# Mutations in an antibody Fv modelled against NapD

The target was the bacterial periplasmic nitrate reductase chaperone NapD.

Target sequence: MIIASGHIELNTEDDMNRVLEELKRRNVEVPFYSSGKILYVVEGESERQVKIVIEKLREIEGVREVFLSYYSLDGADKGEDFEI

Starting Fv, numbered sequentially along each chain: VH: QVQLTESGPGLVAPSQSLSITCTVSGFSLTIYTVHWVRQPPGKGLEWLVVIIANGETYYNSALKSRLSISKDNSKSQVFLKMNSLQTDDTAMYYCARLGHGAYWGQGTTLTVSS VL: DIELTQSPATLSVTPGDSVSLSCRASQSVSFRLHWYQQKSHESPRLLIKYADTLASGIPSRFSGSGSGTDFTLSINSVETEDFGMYFCQQSDNGKYTFGGGTKLEIK

Here is the predicted structure of the unmutated complex.
């Protein structure tokens, strides 16, 4: 389980509903949004899956920028090389 | 597994302050958002406040002057404070992570009585 | 502030009946309306998210519809385990509101 979170900045607040609806369609968790900013959480089984979802968020009409704030490798210790 | 647990004083006199702690496990407060919700006996749910991952807070407008929320990410704890308690603040108080999945604590009862 | 008005306040039915519960918002919340079930002495349980999306682990006899200001929770063929309170909740702009609830009880 890989977890990534961050926020999306919109071009304008008028884009809020369109972007939220697209995030719903993509099954992206939105724990909070306000004033042209949307927080997101993406979970996936692989790092590549999560990165692809995040990269494609920039393609949504009305998205100005996508920021990554946190990245966690939940379950990363399951038989993989784990570095401290 | 995601778990939230509320801990509070149980009984408080009018005009005093409430302090309740929510201890979370199975998720990070640096990622997820935590809400406080209360339910008076035999009544509906009333949303109180949220603290989001970066520490910003949003309050129920009717209660904003009496509420504050804070957290300690390293201790996995969220703190609710409410001032100037009155008897109609008597309720079950829940902390919850709301979003894709909804995770609620079991609640802690507050009784405000002389 | 967005108010949510649920109707009816109480709905008395026999197991096997199909029912609809109403939630009306004082202003548009688009699709950002969610439904919860609460049984006696339990915490709320999410049933429907974003107006029409079934939450994980929830039986398919539950469904949601609506957008804007008018929302409906439907239960097809009520089972004995479904009796309890039902709340709608909106998640507009970081400030949440719950409806007053509908009690589903056995006739």
């Amino acid at each position: 389980m890989i977890i990534a979170s961050g926020h999306i900045e919109l071009n304008t607040e008028d884009d809020m509903n369109r972007v939220l609806e697209e995030l719903k369609r993509r099954n992206v968790e939105v724990p909070f949004y306000s004033s042209g900013k949307i927080l997101y959480v993406v979970e996936g089984e692989s790092e590549r899956q999560v990165k692809i979802v995040i990269e494609k968020l920039r393609e949504i009409e009305g998205v100005r920028e996508v920021f990554l704030s946190y990245y966690s490798l939940d379950g990363a210790d399951k038989g993989e090389d784990f570095e401290i | 597994q995601v778990q939230l647990t509320e801990s509070g004083p149980g009984l408080v006199a009018p005009s005093q302050s409430l302090s309740i702690t929510c201890t979370v496990s199975g998720f990070s407060l640096t990622i997820y958002t935590v809400h406080w919700v209360r339910q008076p006996p035999g009544k509906g749910l009333e949303w109180l406040v949220v603290i989001i991952a970066n520490g910003e807070t949003y309050y129920n407008s009717a209660l904003k002057s009496r509420l504050s929320i804070s957290k300690d990410n390293s201790k996995s704890q969220v703190f609710l404070k409410m001032n100037s308690l009155q008897t109609d603040d008597t309720a079950m108080y829940y902390c919850a992570r709301l979003g894709h999945g909804a995770y609620w604590g079991q609640g802690t009862t507050l009784t405000v009585s002389s | 502030d967005i108010e949510l008005t649920q109707s009816p306040a109480t709905l008395s039915v026999t197991p096997g009946d199909s029912v609809s519960l109403s939630c009306r918002a004082s202003q548009s919340v688009s699709f950002r309306l969610h439904w919860y079930q609460q049984k006696s002495h339990e915490s709320p349980r999410l049933l429907i998210k974003y107006a029409d999306t079934l939450a994980s682990g929830i039986p398919s006899r539950f469904s949601g519809s609506g957008s804007g200001t008018d929302f409906t929770l439907s239960i097809n063929s009520v089972e004995t385990e479904d009796f309890g309170m039902y709340f709608c909740q909106q998640s507009d702009n970081g400030k949440y509101t719950f409806g007053g609830g509908t009690k589903l009880e056995i006739k």

All structures and binding effects described here were computed, and none was measured.

## Design 1: heavy G99->N

The predicted consequence of heavy G99->N for complex formation was negligible. The CDR-H3 glycine had made no consistent contact, whereas asparagine hydrogen-bonded to the backbone of target loop residues V30 and P31. Such bonds may only repay the cost of removing water from an amide. The starting Fv remained the baseline.

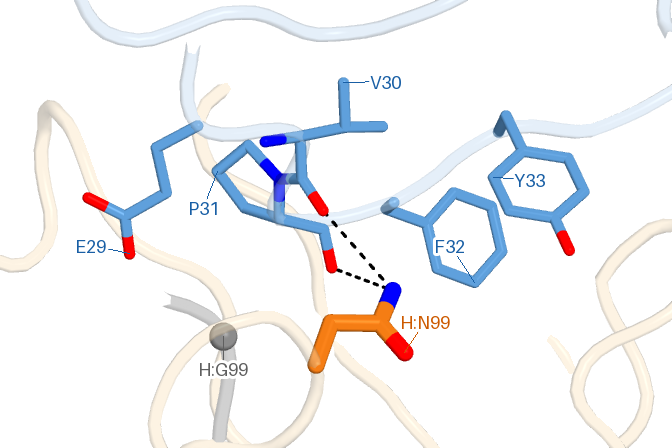
Heavy G99->N beside target residues E29 to Y33, with the old side chain in gray, the new one in orange and the target in blue. Each close-up shows one of several predicted models, with close polar atoms joined by dashes; the discussion ignores those that don't recur across predictions.

## Design 2: heavy T30->Y + heavy Y58->M

Put simply, heavy T30->Y + heavy Y58->M left predicted binding much as before. In CDR-H1, tyrosine packed against target Y70, which threonine had only grazed. In CDR-H2, methionine largely gave up the contacts of heavy Y58 with target F32 and S34. A gain may have offset a loss, and neither mutation was kept.

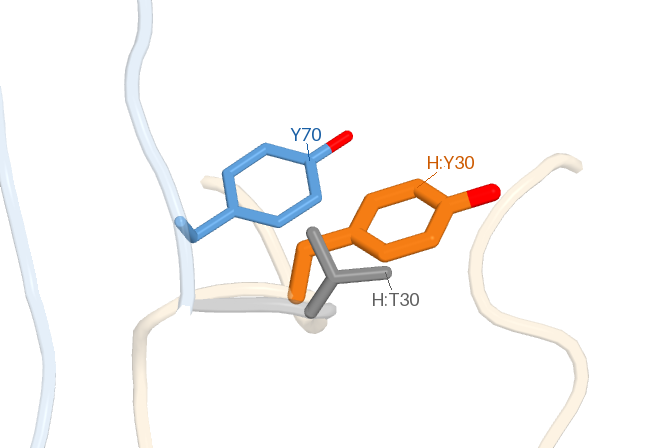
Heavy T30->Y beside target Y70.

## Design 3: light R32->W + light G94->R

With light R32->W + light G94->R, the target was expected to be held far more weakly. The CDR-L1 arginine had hydrogen-bonded to target N17 and Y33 and lain against L20 and Y33, while the CDR-L3 glycine had paired backbone to backbone with Y33. The mutant yielded no reliable pose. Either larger side chain could have disturbed the fit around this target strand, and both were discarded.

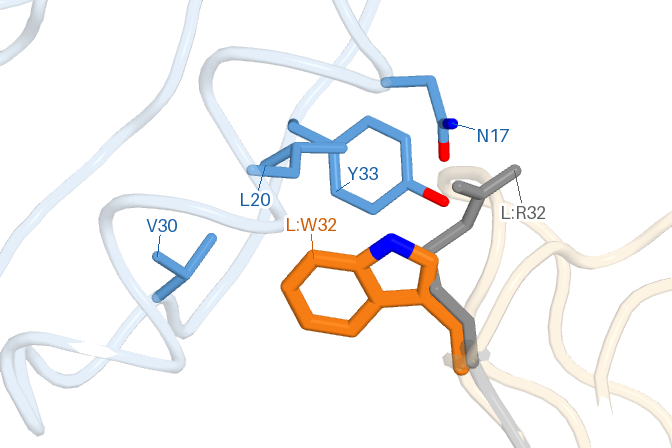
Light R32->W with target N17, L20, V30 and Y33.

## Design 4: light S30->A

Light S30->A made no appreciable difference to modelled complex formation. Serine and alanine alike only brushed target N17, so this CDR-L1 hydroxyl appeared dispensable. The baseline was unchanged.

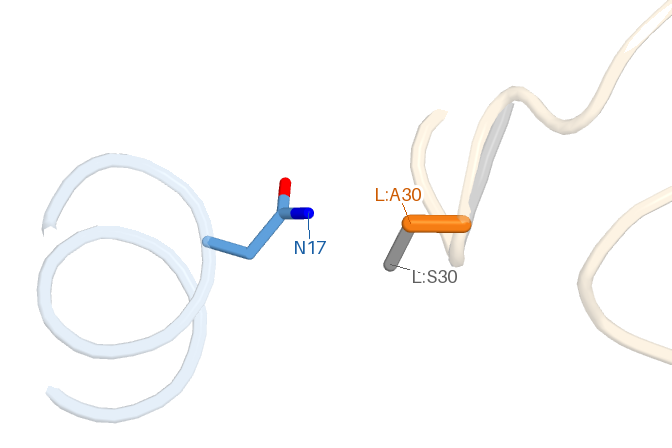
Light S30->A near target N17.

## Design 5: heavy I31->P

Heavy I31->P was predicted to leave the Fv binding about as tightly as before. Isoleucine in CDR-H1 had rested on target strand residues S5 and V41, and proline rested on Y70 instead. One compact nonpolar contact seemingly replaced another, and the mutation was not retained.

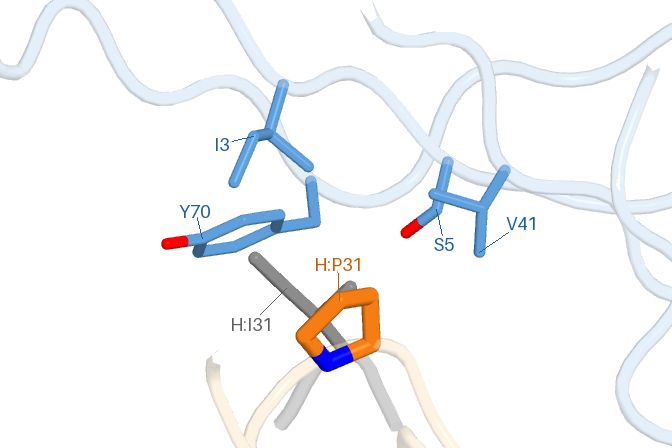
Heavy I31->P with target I3, S5, V41 and Y70.

## Design 6: heavy T33->L + heavy L98->W

Adopting heavy T33->L + heavy L98->W would have left the predicted hold on the target about equal. Leucine in CDR-H1 packed against target P31 and F32, which threonine had scarcely reached, but tryptophan in CDR-H3 remained as marginal to P31 as its predecessor.

Elsewhere, heavy H100 traded packing on target E29 for a hydrogen bond to E43, light K49 formed a salt bridge with E29, and light Y50 bonded to the V30 backbone. Heavy I31 and Y32, however, left target V41. These exchanges apparently balanced, and the baseline stood.

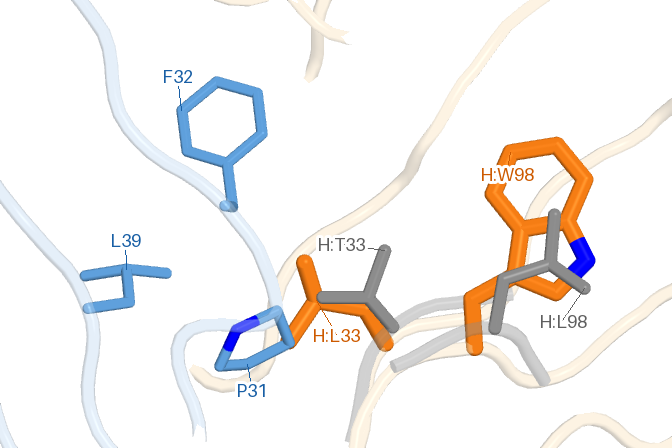
Heavy T33->L + heavy L98->W with target P31, F32 and L39.

## Design 7: heavy H100->N

For heavy H100->N, the computed consequence was a gain in binding. The CDR-H3 histidine had packed against target E29. Asparagine preserved that contact and added a hydrogen bond to the target V28 backbone, suggesting that a small amide suited this site better than an imidazole ring. This design became the baseline.

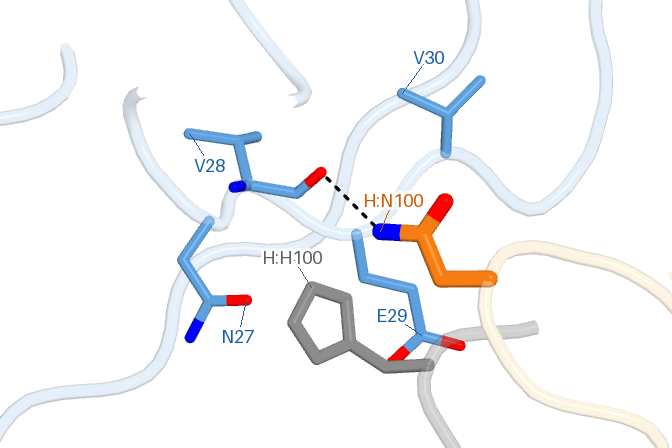
Heavy H100->N with target N27, V28, E29 and V30.

## Design 8: light S91->T + light N93->R

Light S91->T + light N93->R made the Fv bind less tightly in the prediction. Serine 91 in CDR-L3 had hydrogen-bonded to target Y33, and threonine still did so through its backbone. Asparagine 93 had bonded to target S35, including its backbone, whereas arginine merely skimmed Y33 and S34. Losing this short-range polar fit was a plausible cause, although neither mutation was tested alone. Both were dropped.

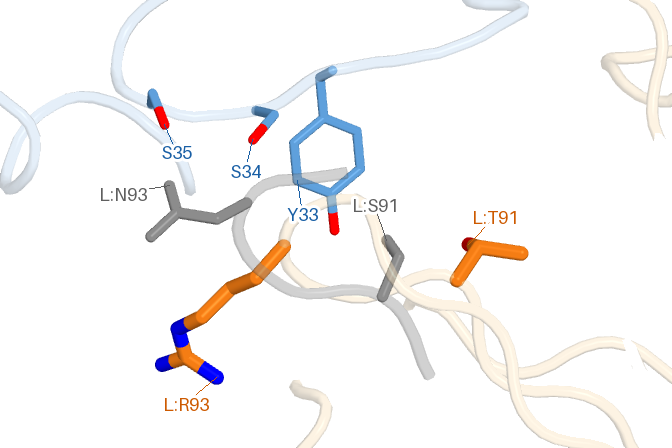
Light S91->T + light N93->R with target Y33, S34 and S35.

## Design 9: heavy T33->W

With heavy T33->W, the target was expected to be held more weakly. Threonine had packed against target F32 in this baseline, while tryptophan lay against E29, P31 and V41. The salt bridge from heavy E56 to target K37 disappeared, as did the bond from heavy N100 to V28. The indole was probably too bulky to fit without displacing its neighbours, so threonine was retained.

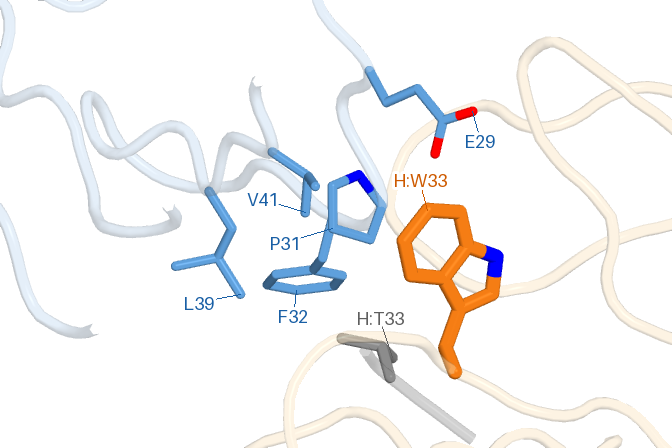
Heavy T33->W with target E29, P31, F32, L39 and V41.

## Design 10: heavy T33->L

Heavy T33->L, now on its own, had little consequence for predicted binding. Leucine kept the contact with target F32 and added P31, but heavy N100 lost its bond to the V28 backbone. The position thus seemed to tolerate moderate enlargement without benefiting from it, and the baseline stayed the same.

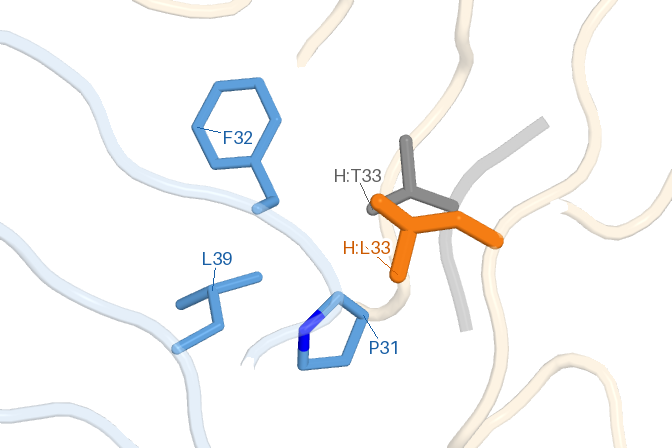
Heavy T33->L with target P31, F32 and L39.

## Design 11: heavy I31->V + heavy G99->S

Heavy I31->V + heavy G99->S made the Fv bind more tightly in the model. Valine retained the packing of isoleucine on target V41 and Y70 while relinquishing S5. Serine settled against target E29 and P31, where glycine had only grazed V30 and P31.

Heavy N100 gained contact with target V41 and E43, and light R32 exchanged its bond to N17 for one to the V30 backbone. The links from heavy E56 to target K37 and from heavy N100 to V28 were lost, so the latter was evidently not essential. Closer seating of CDR-H3 may explain the gain, but neither mutation could be credited separately. Both entered the baseline.

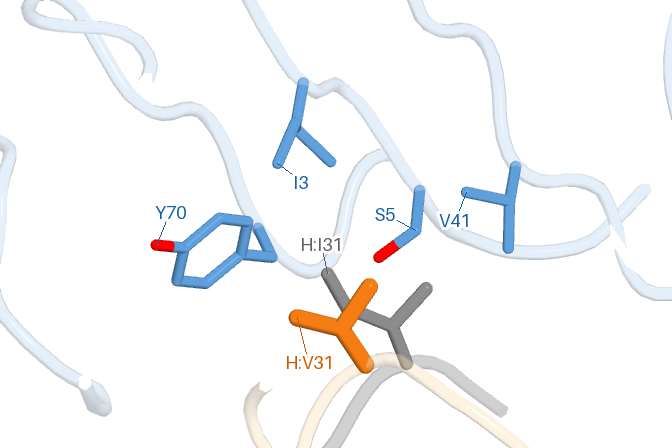
Heavy I31->V with target I3, S5, V41 and Y70.

## Design 12: heavy V31->F + light S91->Y

Had heavy V31->F + light S91->Y been adopted, the predicted hold would have been far weaker. Phenylalanine left target V41, stayed on Y70 and reached I3, Y71, S72 and D77. Tyrosine packed against target F32 and Y33 and hydrogen-bonded to Y33, which serine had hardly touched.

Light R32 regained contacts with target N17, L20 and Y33 but lost the V30 backbone. Heavy S99 left target E29, and light N93 lost a backbone bond to Y33. Despite their broader contacts, the rings may have forced a poorer overall fit. Neither was kept.

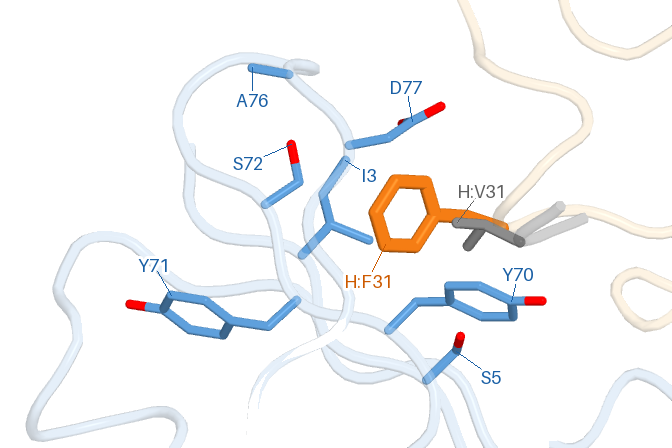
Heavy V31->F with target I3, S5, Y70, Y71, S72, A76 and D77.

## Design 13: light F31->V

The predicted consequence of light F31->V was a large loss of binding. The CDR-L1 phenylalanine had covered L20, E21 and K24 on a target helix, whereas valine made no lasting contact. Heavy T33 gained packing on target P31, but heavy N100 left V41 and E43, and light R32 lost the V30 backbone. The ring probably anchored the pose on a surface that valine was too short to reach, and phenylalanine was retained.

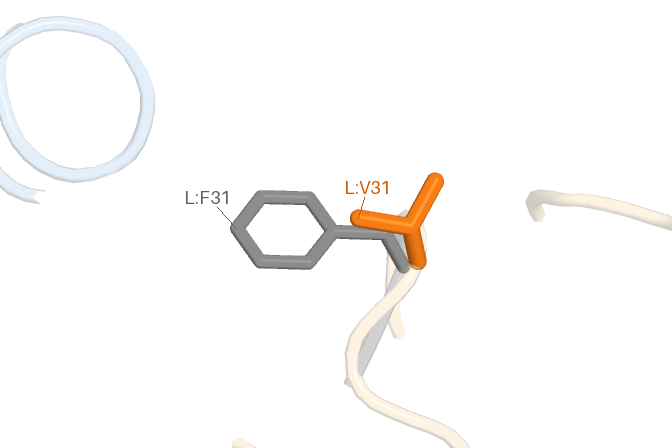
Light F31->V, with the baseline binder superposed on the new pose and no target residue near enough to draw.

## Design 14: heavy F27->R + light S91->Y

Heavy F27->R + light S91->Y was predicted to make binding far weaker. Heavy F27 had made no steady contact and light S91 had only brushed target Y33, so direct contacts did not explain why the mutant lacked a dependable pose. Phenylalanine at this position commonly supports CDR-H1 from within, a role arginine would fill poorly. Tyrosine 91 was also suspect after design 12, though never isolated. The baseline was kept.

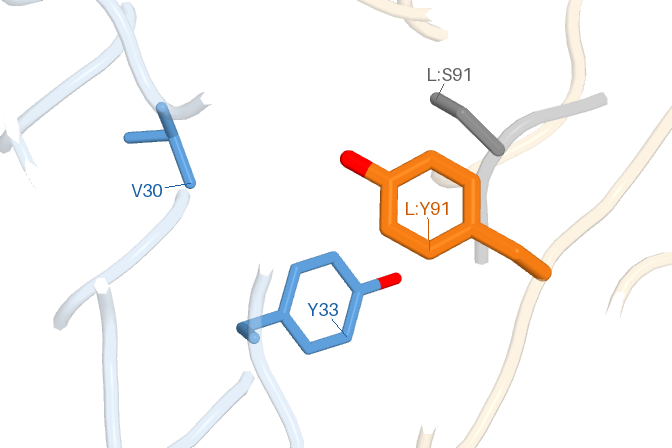
Light S91->Y with target V30 and Y33.

## Design 15: light S91->E

With light S91->E, the target was expected to be held more tightly. Like serine, glutamate made only glancing contact with target Y33, though it also approached V30 and P31. Light K49 gained a salt bridge with target E29, and light N93 bonded to S34 and the S35 backbone, while light D92 lost its bond to Y33. The benefit was therefore probably indirect, arising from better placement of neighbouring residues. The mutation was carried forward.

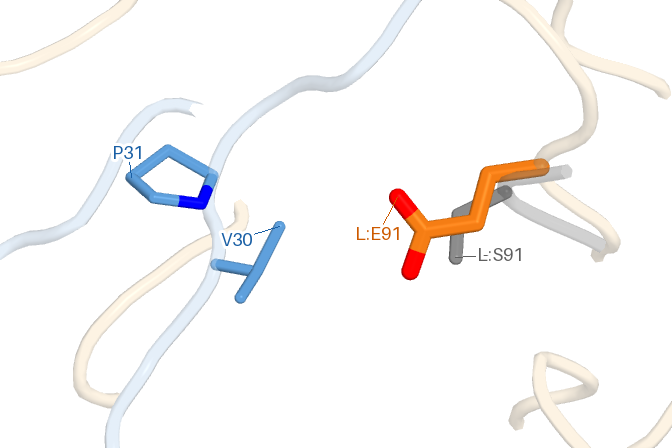
Light S91->E with target V30 and P31.

## The final design and the preferences of NapD

The best design combined heavy I31->V + heavy G99->S + heavy H100->N + light S91->E. It had a confidently modelled interface and was predicted to bind far better than the starting Fv.

Final sequence: VH: QVQLTESGPGLVAPSQSLSITCTVSGFSLTVYTVHWVRQPPGKGLEWLVVIIANGETYYNSALKSRLSISKDNSKSQVFLKMNSLQTDDTAMYYCARLSNGAYWGQGTTLTVSS VL: DIELTQSPATLSVTPGDSVSLSCRASQSVSFRLHWYQQKSHESPRLLIKYADTLASGIPSRFSGSGSGTDFTLSINSVETEDFGMYFCQQEDNGKYTFGGGTKLEIK

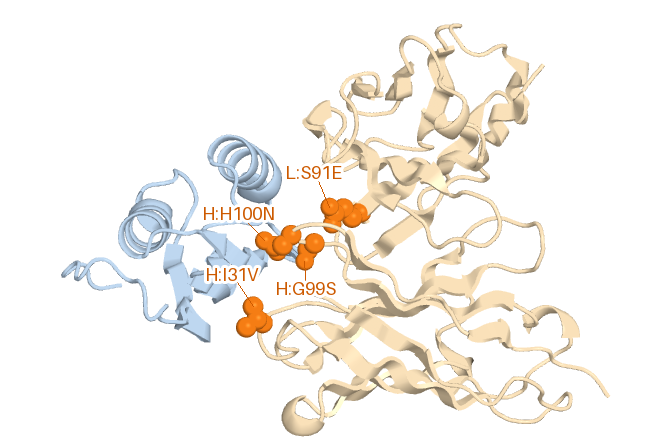
The final complex, with NapD in pale blue, the Fv in pale orange and the mutated side chains as orange spheres.

On the target helix, the predictions favored a large aromatic residue at light 31 over L20, E21 and K24, with light Y50 and the acidic light D52 also engaging K24. Along the neighbouring loop and strand, they favored polar partners: light K49 and Y50 for target E29, light R32 and Y96 for the V30 and P31 backbone, light G94 for the Y33 backbone, and light N93 for S34 and S35. Glutamate was preferred to serine at light 91.

On the heavy side, nonpolar and aromatic residues at 50, 52 and 58 covered target F32, and heavy Y32 engaged V41 and E43. The predictions favored a compact nonpolar residue at heavy 31 against V41 and Y70, and small polar residues at heavy 99 and 100 against E29, P31, V41 and E43. They argued against shortening light F31 or placing tryptophan at heavy 33 and, less conclusively because the mutations were paired, against aromatic rings at heavy 31, light 32 or light 91 and arginine at heavy 27, light 93 or light 94.